An aspartate on a beta strand sits at the centre of this site, with hydrophobic side chains beside it and charged ones farther out. It belongs to the target, a precorrin-2 dehydrogenase/sirohydrochlorin ferrochelatase family protein from Thiomicrorhabdus chilensis.

Target sequence, possibly a single domain: MEHLPILVNLKGKHCLVVGGGEEAANKADLLIRAGAILTVIAPHMSEAMRKHLSAGHIVWDIEQFSAEAMSHVPRPCFVVSVAENASINRAVARYCQQHHILVSLLGEREQSNFLFFNED

Starting binder, an antibody Fv: VH: QVQLQESGGGLVNLGGSMTLSCVASGFILNNDRMSWVRQTPEKTLELVAAISAILAVKYYPDTLKGRVTISRDNAKKTLYLQMSSLNFEDTALYYCARDIQEQLSLAYWGQGTTVTVSS VL: DIELTQSPPSLPVSLGDQVSISCRSSQSLVDSDGYNYLHWYLQKPGQSPKLVIYKASDRASGVPDRFSGSGSGTDFTLKISRVAAEDLGLYFCSQRLLTFTTFGSGTKLEIK

Heavy-chain residues carry the prefix H:, light-chain residues L:, and target residues none, with sequential numbering along each chain. Every structure and outcome here is computed, and nothing has been measured.

In the starting model, the backbone of CDR-H2 hydrogen-bonds to that aspartate, D61. CDR-H3 lies against L53, W60 and I62, while CDR-L1 meets H44 and R50. Each mutant is made from the working design, the best one so far, and compared with it.

What does H:S52I do to CDR-H2, where the small serine rests against E63?

Result: Predicted binding is much weaker, and the mutation is dropped. The model cannot place the antibody reliably. A branched side chain may crowd the loop where it approaches D61.

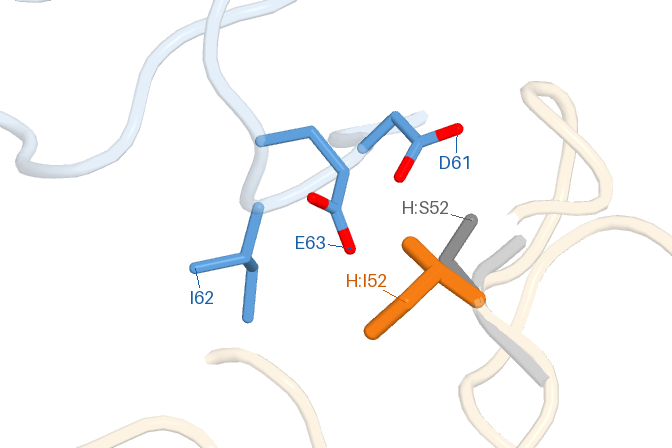
H:S52I near D61, I62 and E63, with the old side chain gray, the new one orange and target residues blue. These views use one predicted model apiece and draw its polar contacts as dashes; the description keeps to bonds found in a majority of the models.

How does H:L55Y/Q101E/L104Y fare? H:L55 touches I41, D61, E63 and A69. In CDR-H3, H:Q101 hydrogen-bonds to the W60 backbone, and both it and H:L104 contact I62.

Result: This mutant comes out far behind in the prediction and is discarded. With no dependable model of the complex, the two bulky rings and the added charge cannot be judged separately.

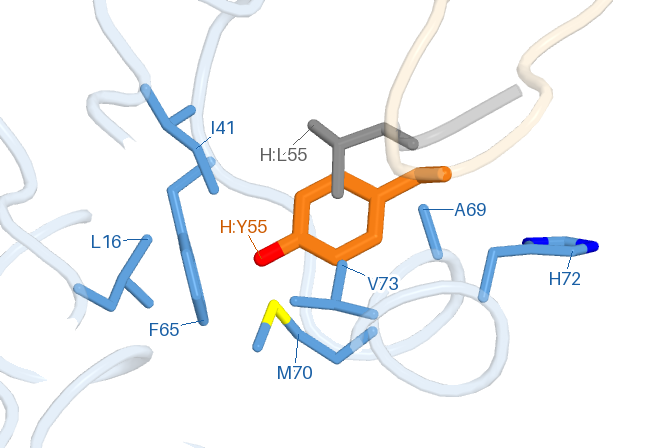
H:L55Y overlaid on the working design's pose, near L16, I41, A69 and V73.

What happens with H:I54Y/Y59W plus L:D33Y? H:I54 lies against V59 and V73, H:Y59 hydrogen-bonds to E63, and L:D33 forms a salt bridge with R50.

Result: The set is predicted to be harmless but no improvement, so the working design stays. H:Y54 reaches L16, T39 and the P74 backbone, while H:W59 loses hold of E63. L:Y33 trades the salt bridge for contact with G21, H44, M45 and S46. New packing may roughly offset lost polar bonds.

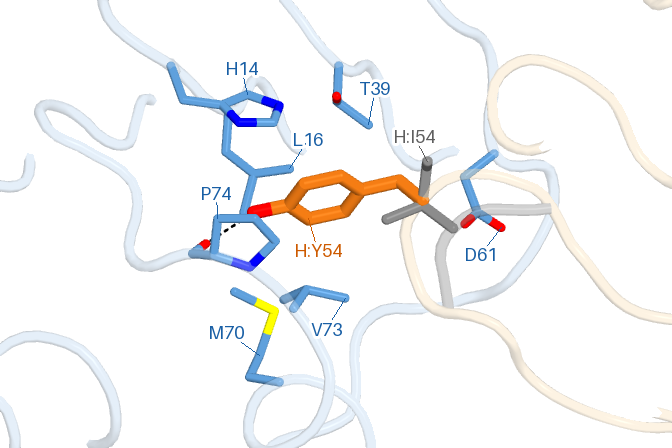
H:I54Y among L16, T39, D61, V73 and P74.

What comes of pairing H:A56Y with L:D31N? The alanine touches H72, and the aspartate, in CDR-L1, hydrogen-bonds to H44.

Result: The mutant is a far poorer predicted binder and is set aside. No trustworthy arrangement of the complex emerges. Either extra bulk near H72 or the missing charge beside H44 could be responsible.

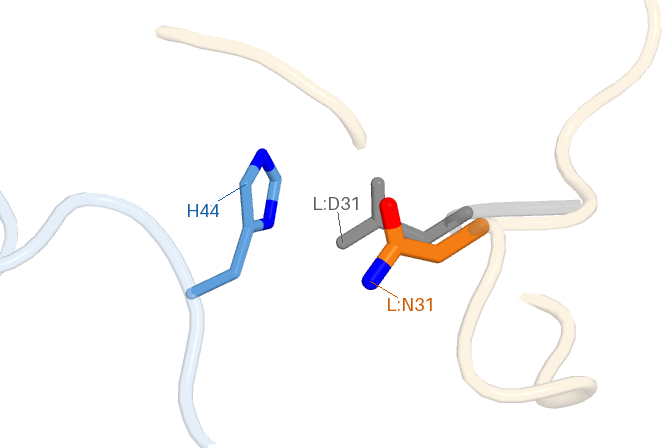
L:D31N beside H44, overlaid on the working design's pose.

How does H:Y59N/E102W with L:Y35H compare? H:Y59 bonds to E63, H:E102 touches L53 and bonds to R50 through its own backbone, and L:Y35 grazes E47.

Result: It is inferior by the score and is not kept. Its position on the target is uncertain, so the contacts cannot explain the decline.

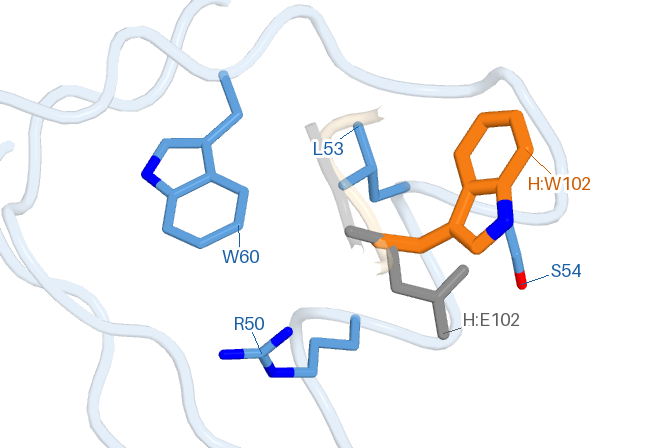
H:E102W near R50, L53, S54 and W60.

What about L:T99N, at a CDR-L3 threonine that makes no consistent contact with the target?

Result: The mutation is predicted to be helpful and enters the working design. The asparagine only brushes I62 and E63. Its amide may offer the strand a polar partner, though such light contact explains little.

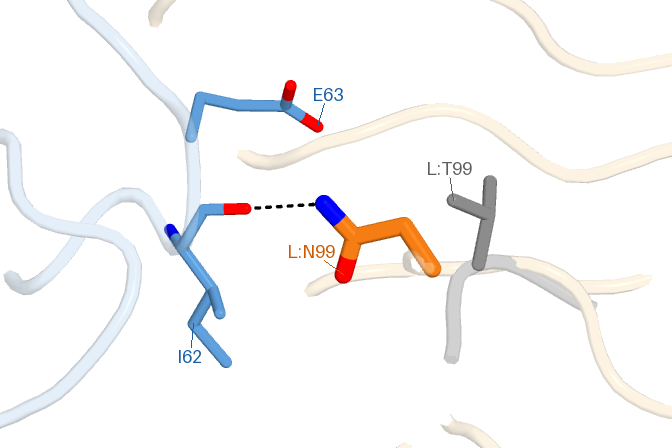
L:T99N beside I62 and E63.

What does H:L55F do alone, putting a ring where leucine meets I41, D61, E63 and A69?

Result: Predicted binding is much weaker, so leucine stays. The model finds no convincing placement for the mutant. The ring may be hard to accommodate with the surrounding binder residues as they stand.

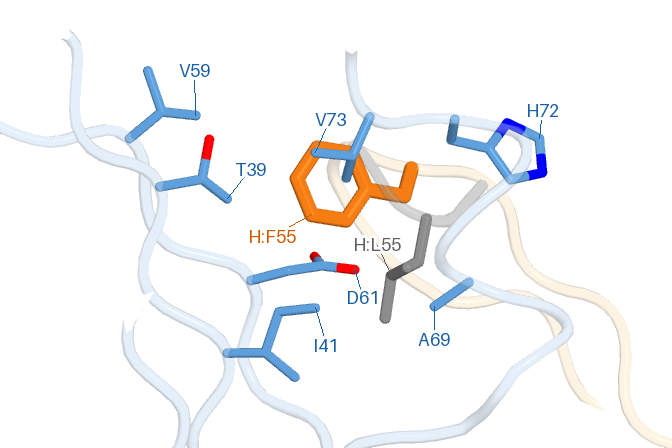
H:L55F near T39, I41, D61, A69 and V73.

Does the charge matter in H:E102V? In the working design, this CDR-H3 glutamate leans on L53 in a target helix.

Result: Predicted binding is about the same, and the mutation is not adopted. Valine keeps the L53 contact, and its backbone hydrogen-bonds to R50. Neither interaction needs a carboxylate, which suggests the charge is dispensable.

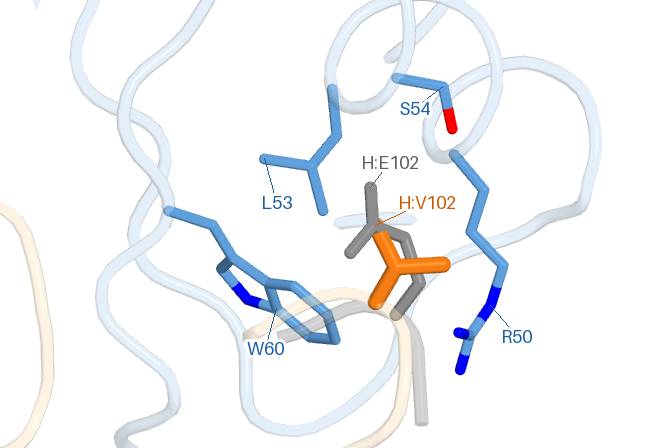
H:E102V with R50, L53, S54 and W60.

What is the effect of H:V57K/Q101M/E102V with L:S32R? H:V57 touches E63, and H:Q101 contacts L53, W60 and I62 while bonding to the W60 backbone. H:E102 meets L53, and L:S32 just reaches H44.

Result: The mutant comes out ahead in the prediction, and all four mutations are carried forward. H:K57 forms a salt bridge with E63, and L:R32 forms another with E84 while lying against H44. H:M101 contacts I62, and H:V102 keeps L53. The new charge pairs may outweigh lost bonds, including the bridge from L:D33 to R50, but no single mutation can take the credit.

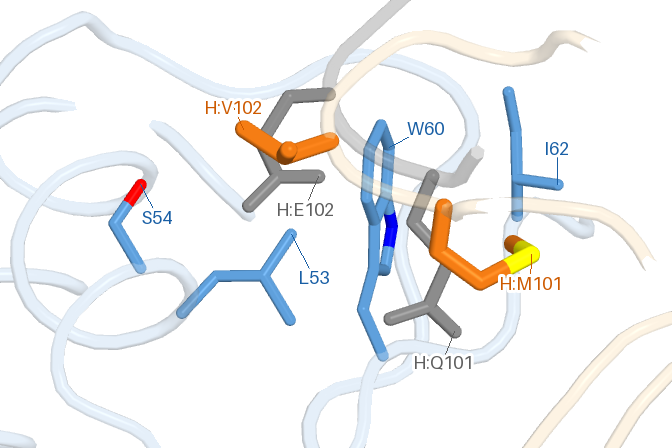
H:Q101M/E102V near L53, S54, W60 and I62.

How does H:S52F fare, with an aromatic ring replacing the serine next to E63?

Result: It is predicted to be very harmful, and serine is retained. As with isoleucine, the model offers no reliable complex. The position may have little room, or may need its hydroxyl.

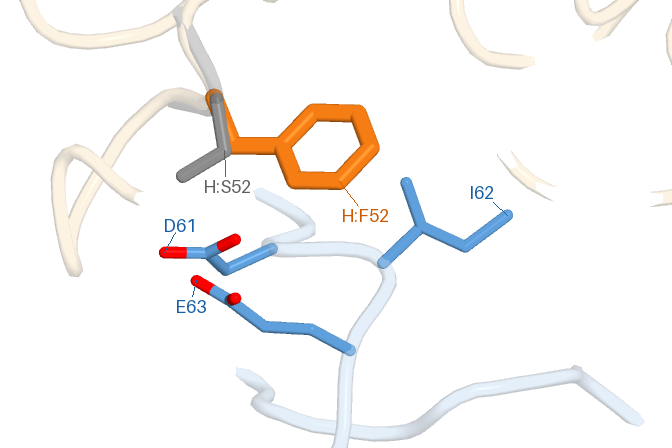
H:S52F beside D61, I62 and E63.

What follows from H:R33Y, at a CDR-H1 arginine with no lasting hold on the target?

Result: The mutant is a better predicted binder and becomes the working design. Tyrosine rests on I62 and hydrogen-bonds to both the I62 backbone and E63, although some CDR-H2 packing is lost. A ring tipped with a hydroxyl probably suits this spot, where a hydrophobic side chain adjoins accessible backbone.

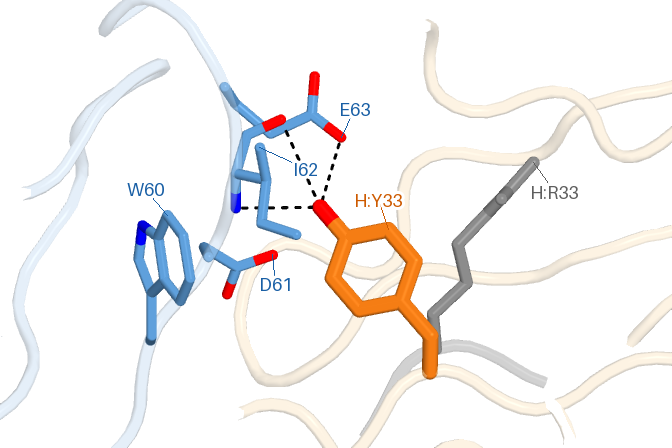
H:R33Y along W60, D61, I62 and E63.

What if two side chains shrink, in H:I54V with L:Y35T? The isoleucine contacts T39, V59 and V73, while the tyrosine now bonds to E47 and lies against R50.

Result: Predicted binding is stronger, and both mutations are kept. Valine preserves the isoleucine's contacts, including the backbone bond to D61. Threonine loses touch with the target, but L:D33 regains its salt bridge with R50. Smaller side chains may let the loops settle differently, though their separate effects are unknown.

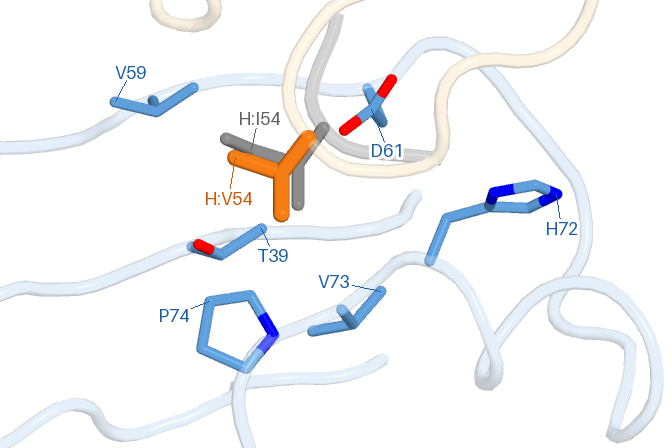
H:I54V among T39, V59, D61 and V73.

How does H:L55F behave alongside L:T35Y/L98M? H:L55 still meets I41, D61, E63 and A69, whereas neither light-chain residue steadily touches the target.

Result: This mutant is superior by the score and becomes the working design. H:F55 keeps the backbone bond to D61 and nestles among L16, T39, I41, A69, M70 and V73. The restored L:Y35 recovers E47 and R50, while L:M98 makes no consistent contact.

The same phenylalanine was predicted to be very harmful earlier, so context matters. Perhaps the smaller neighbour H:V54 now lets the ring into this hydrophobic patch, but other positions have also changed, and no mutant isolates that pairing.

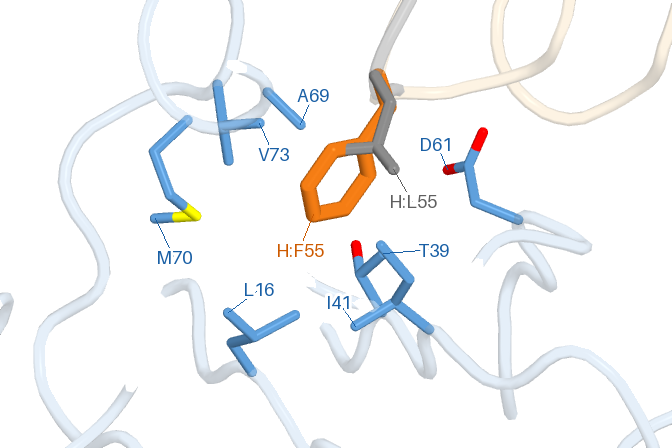
H:L55F with L16, T39, I41, D61, A69, M70 and V73.

What does the polar substitution H:S52N do, now that the serine hydrogen-bonds to D61?

Result: It falls far behind in the prediction and is rejected. The antibody shifts, leaving the asparagine in faint contact with W60. H:A53 loses its backbone bond to D61, and H:Y33 loses I62. Taken with isoleucine and phenylalanine, this suggests that the position needs a small side chain and that polarity alone is insufficient.

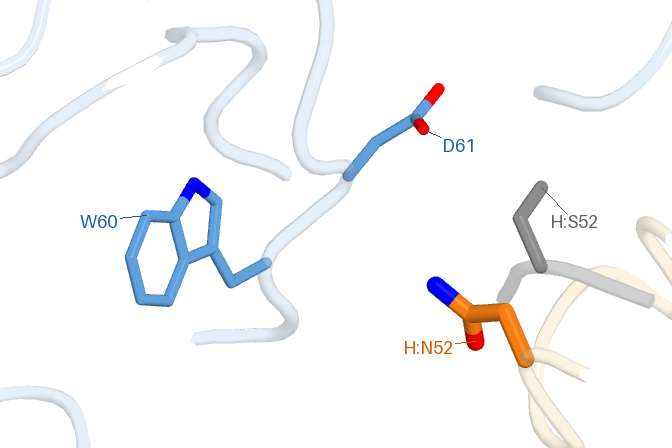
H:S52N next to W60 and D61.

Where does H:N30I/F55P with L:R32A lead? H:N30 skims V59, H:F55 occupies the hydrophobic patch and bonds to D61, and L:R32 contacts H44 and pairs with E84.

Result: The mutant is a much poorer predicted binder, with no dependable placement, and is dropped. Proline lacks both the aromatic ring and a backbone NH, and alanine cannot form a salt bridge. Any of these losses might contribute, as might H:N30I.

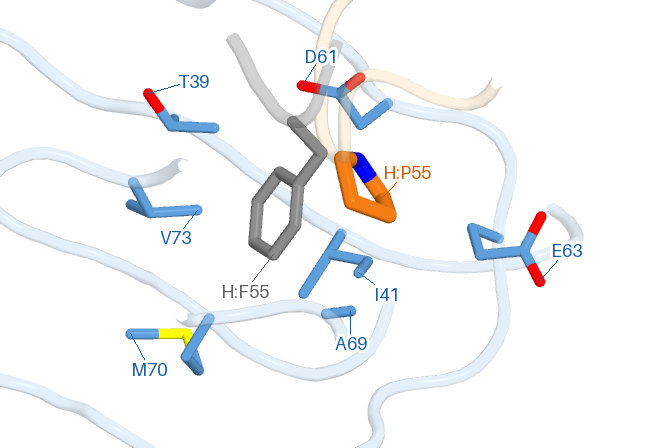
H:F55P overlaid on the working design's pose, near I41, D61, M70 and V73.

What happens in H:Y33I, replacing the tyrosine that rests on I62 and bonds to its backbone?

Result: Predicted binding is far weaker, so tyrosine stays. Isoleucine still touches I62, but its side chain cannot supply the hydrogen bond. H:V54 also loses V59, H:F55 loses T39 and H:M101 loses I62, suggesting that the tyrosine helps seat the neighbouring loops.

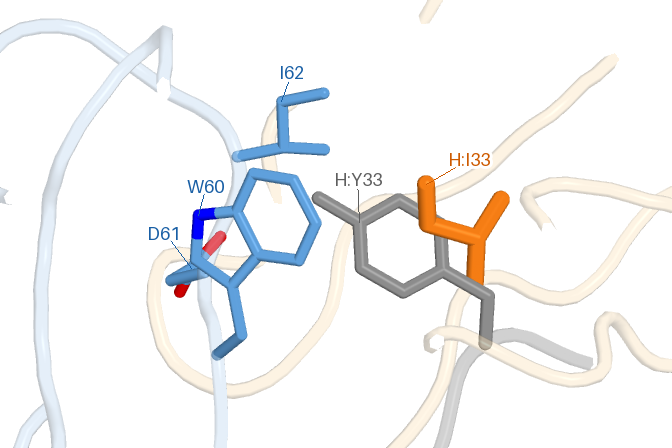
H:Y33I near W60, D61 and I62.

And H:Y33H, which offers I62 and its backbone a smaller, polar ring?

Result: It is far inferior by the score, and the working design stands. Histidine keeps both the packing and the hydrogen bond, so its own contacts do not explain the drop. Elsewhere, H:F55 loses T39 and L:D33 loses its bridge to R50. Tyrosine's longer reach may set a spacing that suits the rest of the interface.

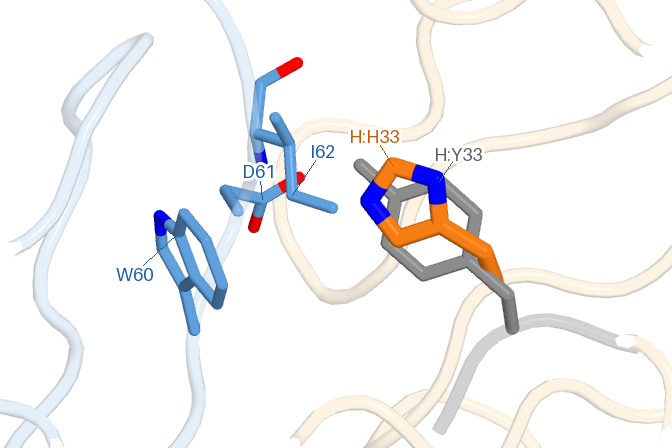
H:Y33H near W60, D61 and I62.

The best design overall carries H:R33Y/I54V/L55F/V57K/Q101M/E102V and L:S32R/L98M/T99N. It is a far better predicted binder than the starting antibody, and its interface is modelled with confidence.

Final sequence: VH: QVQLQESGGGLVNLGGSMTLSCVASGFILNNDYMSWVRQTPEKTLELVAAISAVFAKKYYPDTLKGRVTISRDNAKKTLYLQMSSLNFEDTALYYCARDIMVQLSLAYWGQGTTVTVSS VL: DIELTQSPPSLPVSLGDQVSISCRSSQSLVDRDGYNYLHWYLQKPGQSPKLVIYKASDRASGVPDRFSGSGSGTDFTLKISRVAAEDLGLYFCSQRLMNFTTFGSGTKLEIK

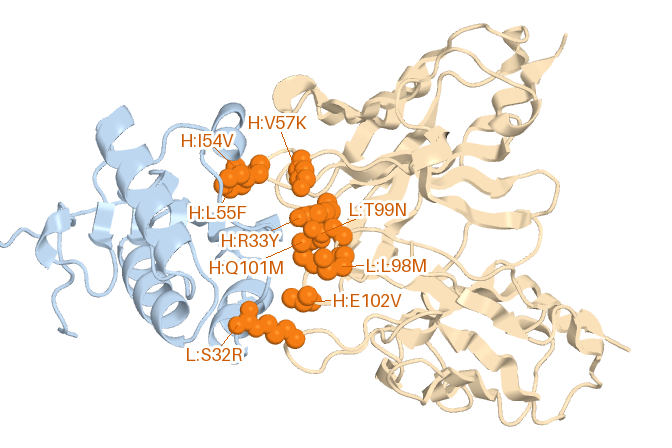
The whole final complex, with the target pale blue, the binder pale orange and side chains that differ from the start as orange spheres.

What, then, does this target want from a binder?

The predictions favor a close fit to the strand bearing D61 and I62. The small H:S52 and the backbone of H:A53, H:V54 and H:F55 hydrogen-bond to D61. H:Y33 and L:N99, each predicted to help as a single mutation, bond to the I62 backbone and join H:M101 and H:L104 around that residue.

On either side, the models favor hydrophobic side chains: H:V54 with H:F55 at the patch around L16, I41, M70 and V73, and H:M101 with H:V102 at L53. At the rim they favor complementary charges, with H:K57 facing E63, L:R32 facing E84 and L:D33 facing R50. Support for these choices comes mostly from combined mutations, so it is less direct.

The predictions argue against enlarging H:S52, replacing H:Y33 with isoleucine or histidine, and introducing H:F55 without regard to the residues around it. The mutants containing tyrosine or proline at H:55, or tyrosine at H:56, also come out far behind in the prediction, so those substitutions call for caution, although their companion mutations may share the blame.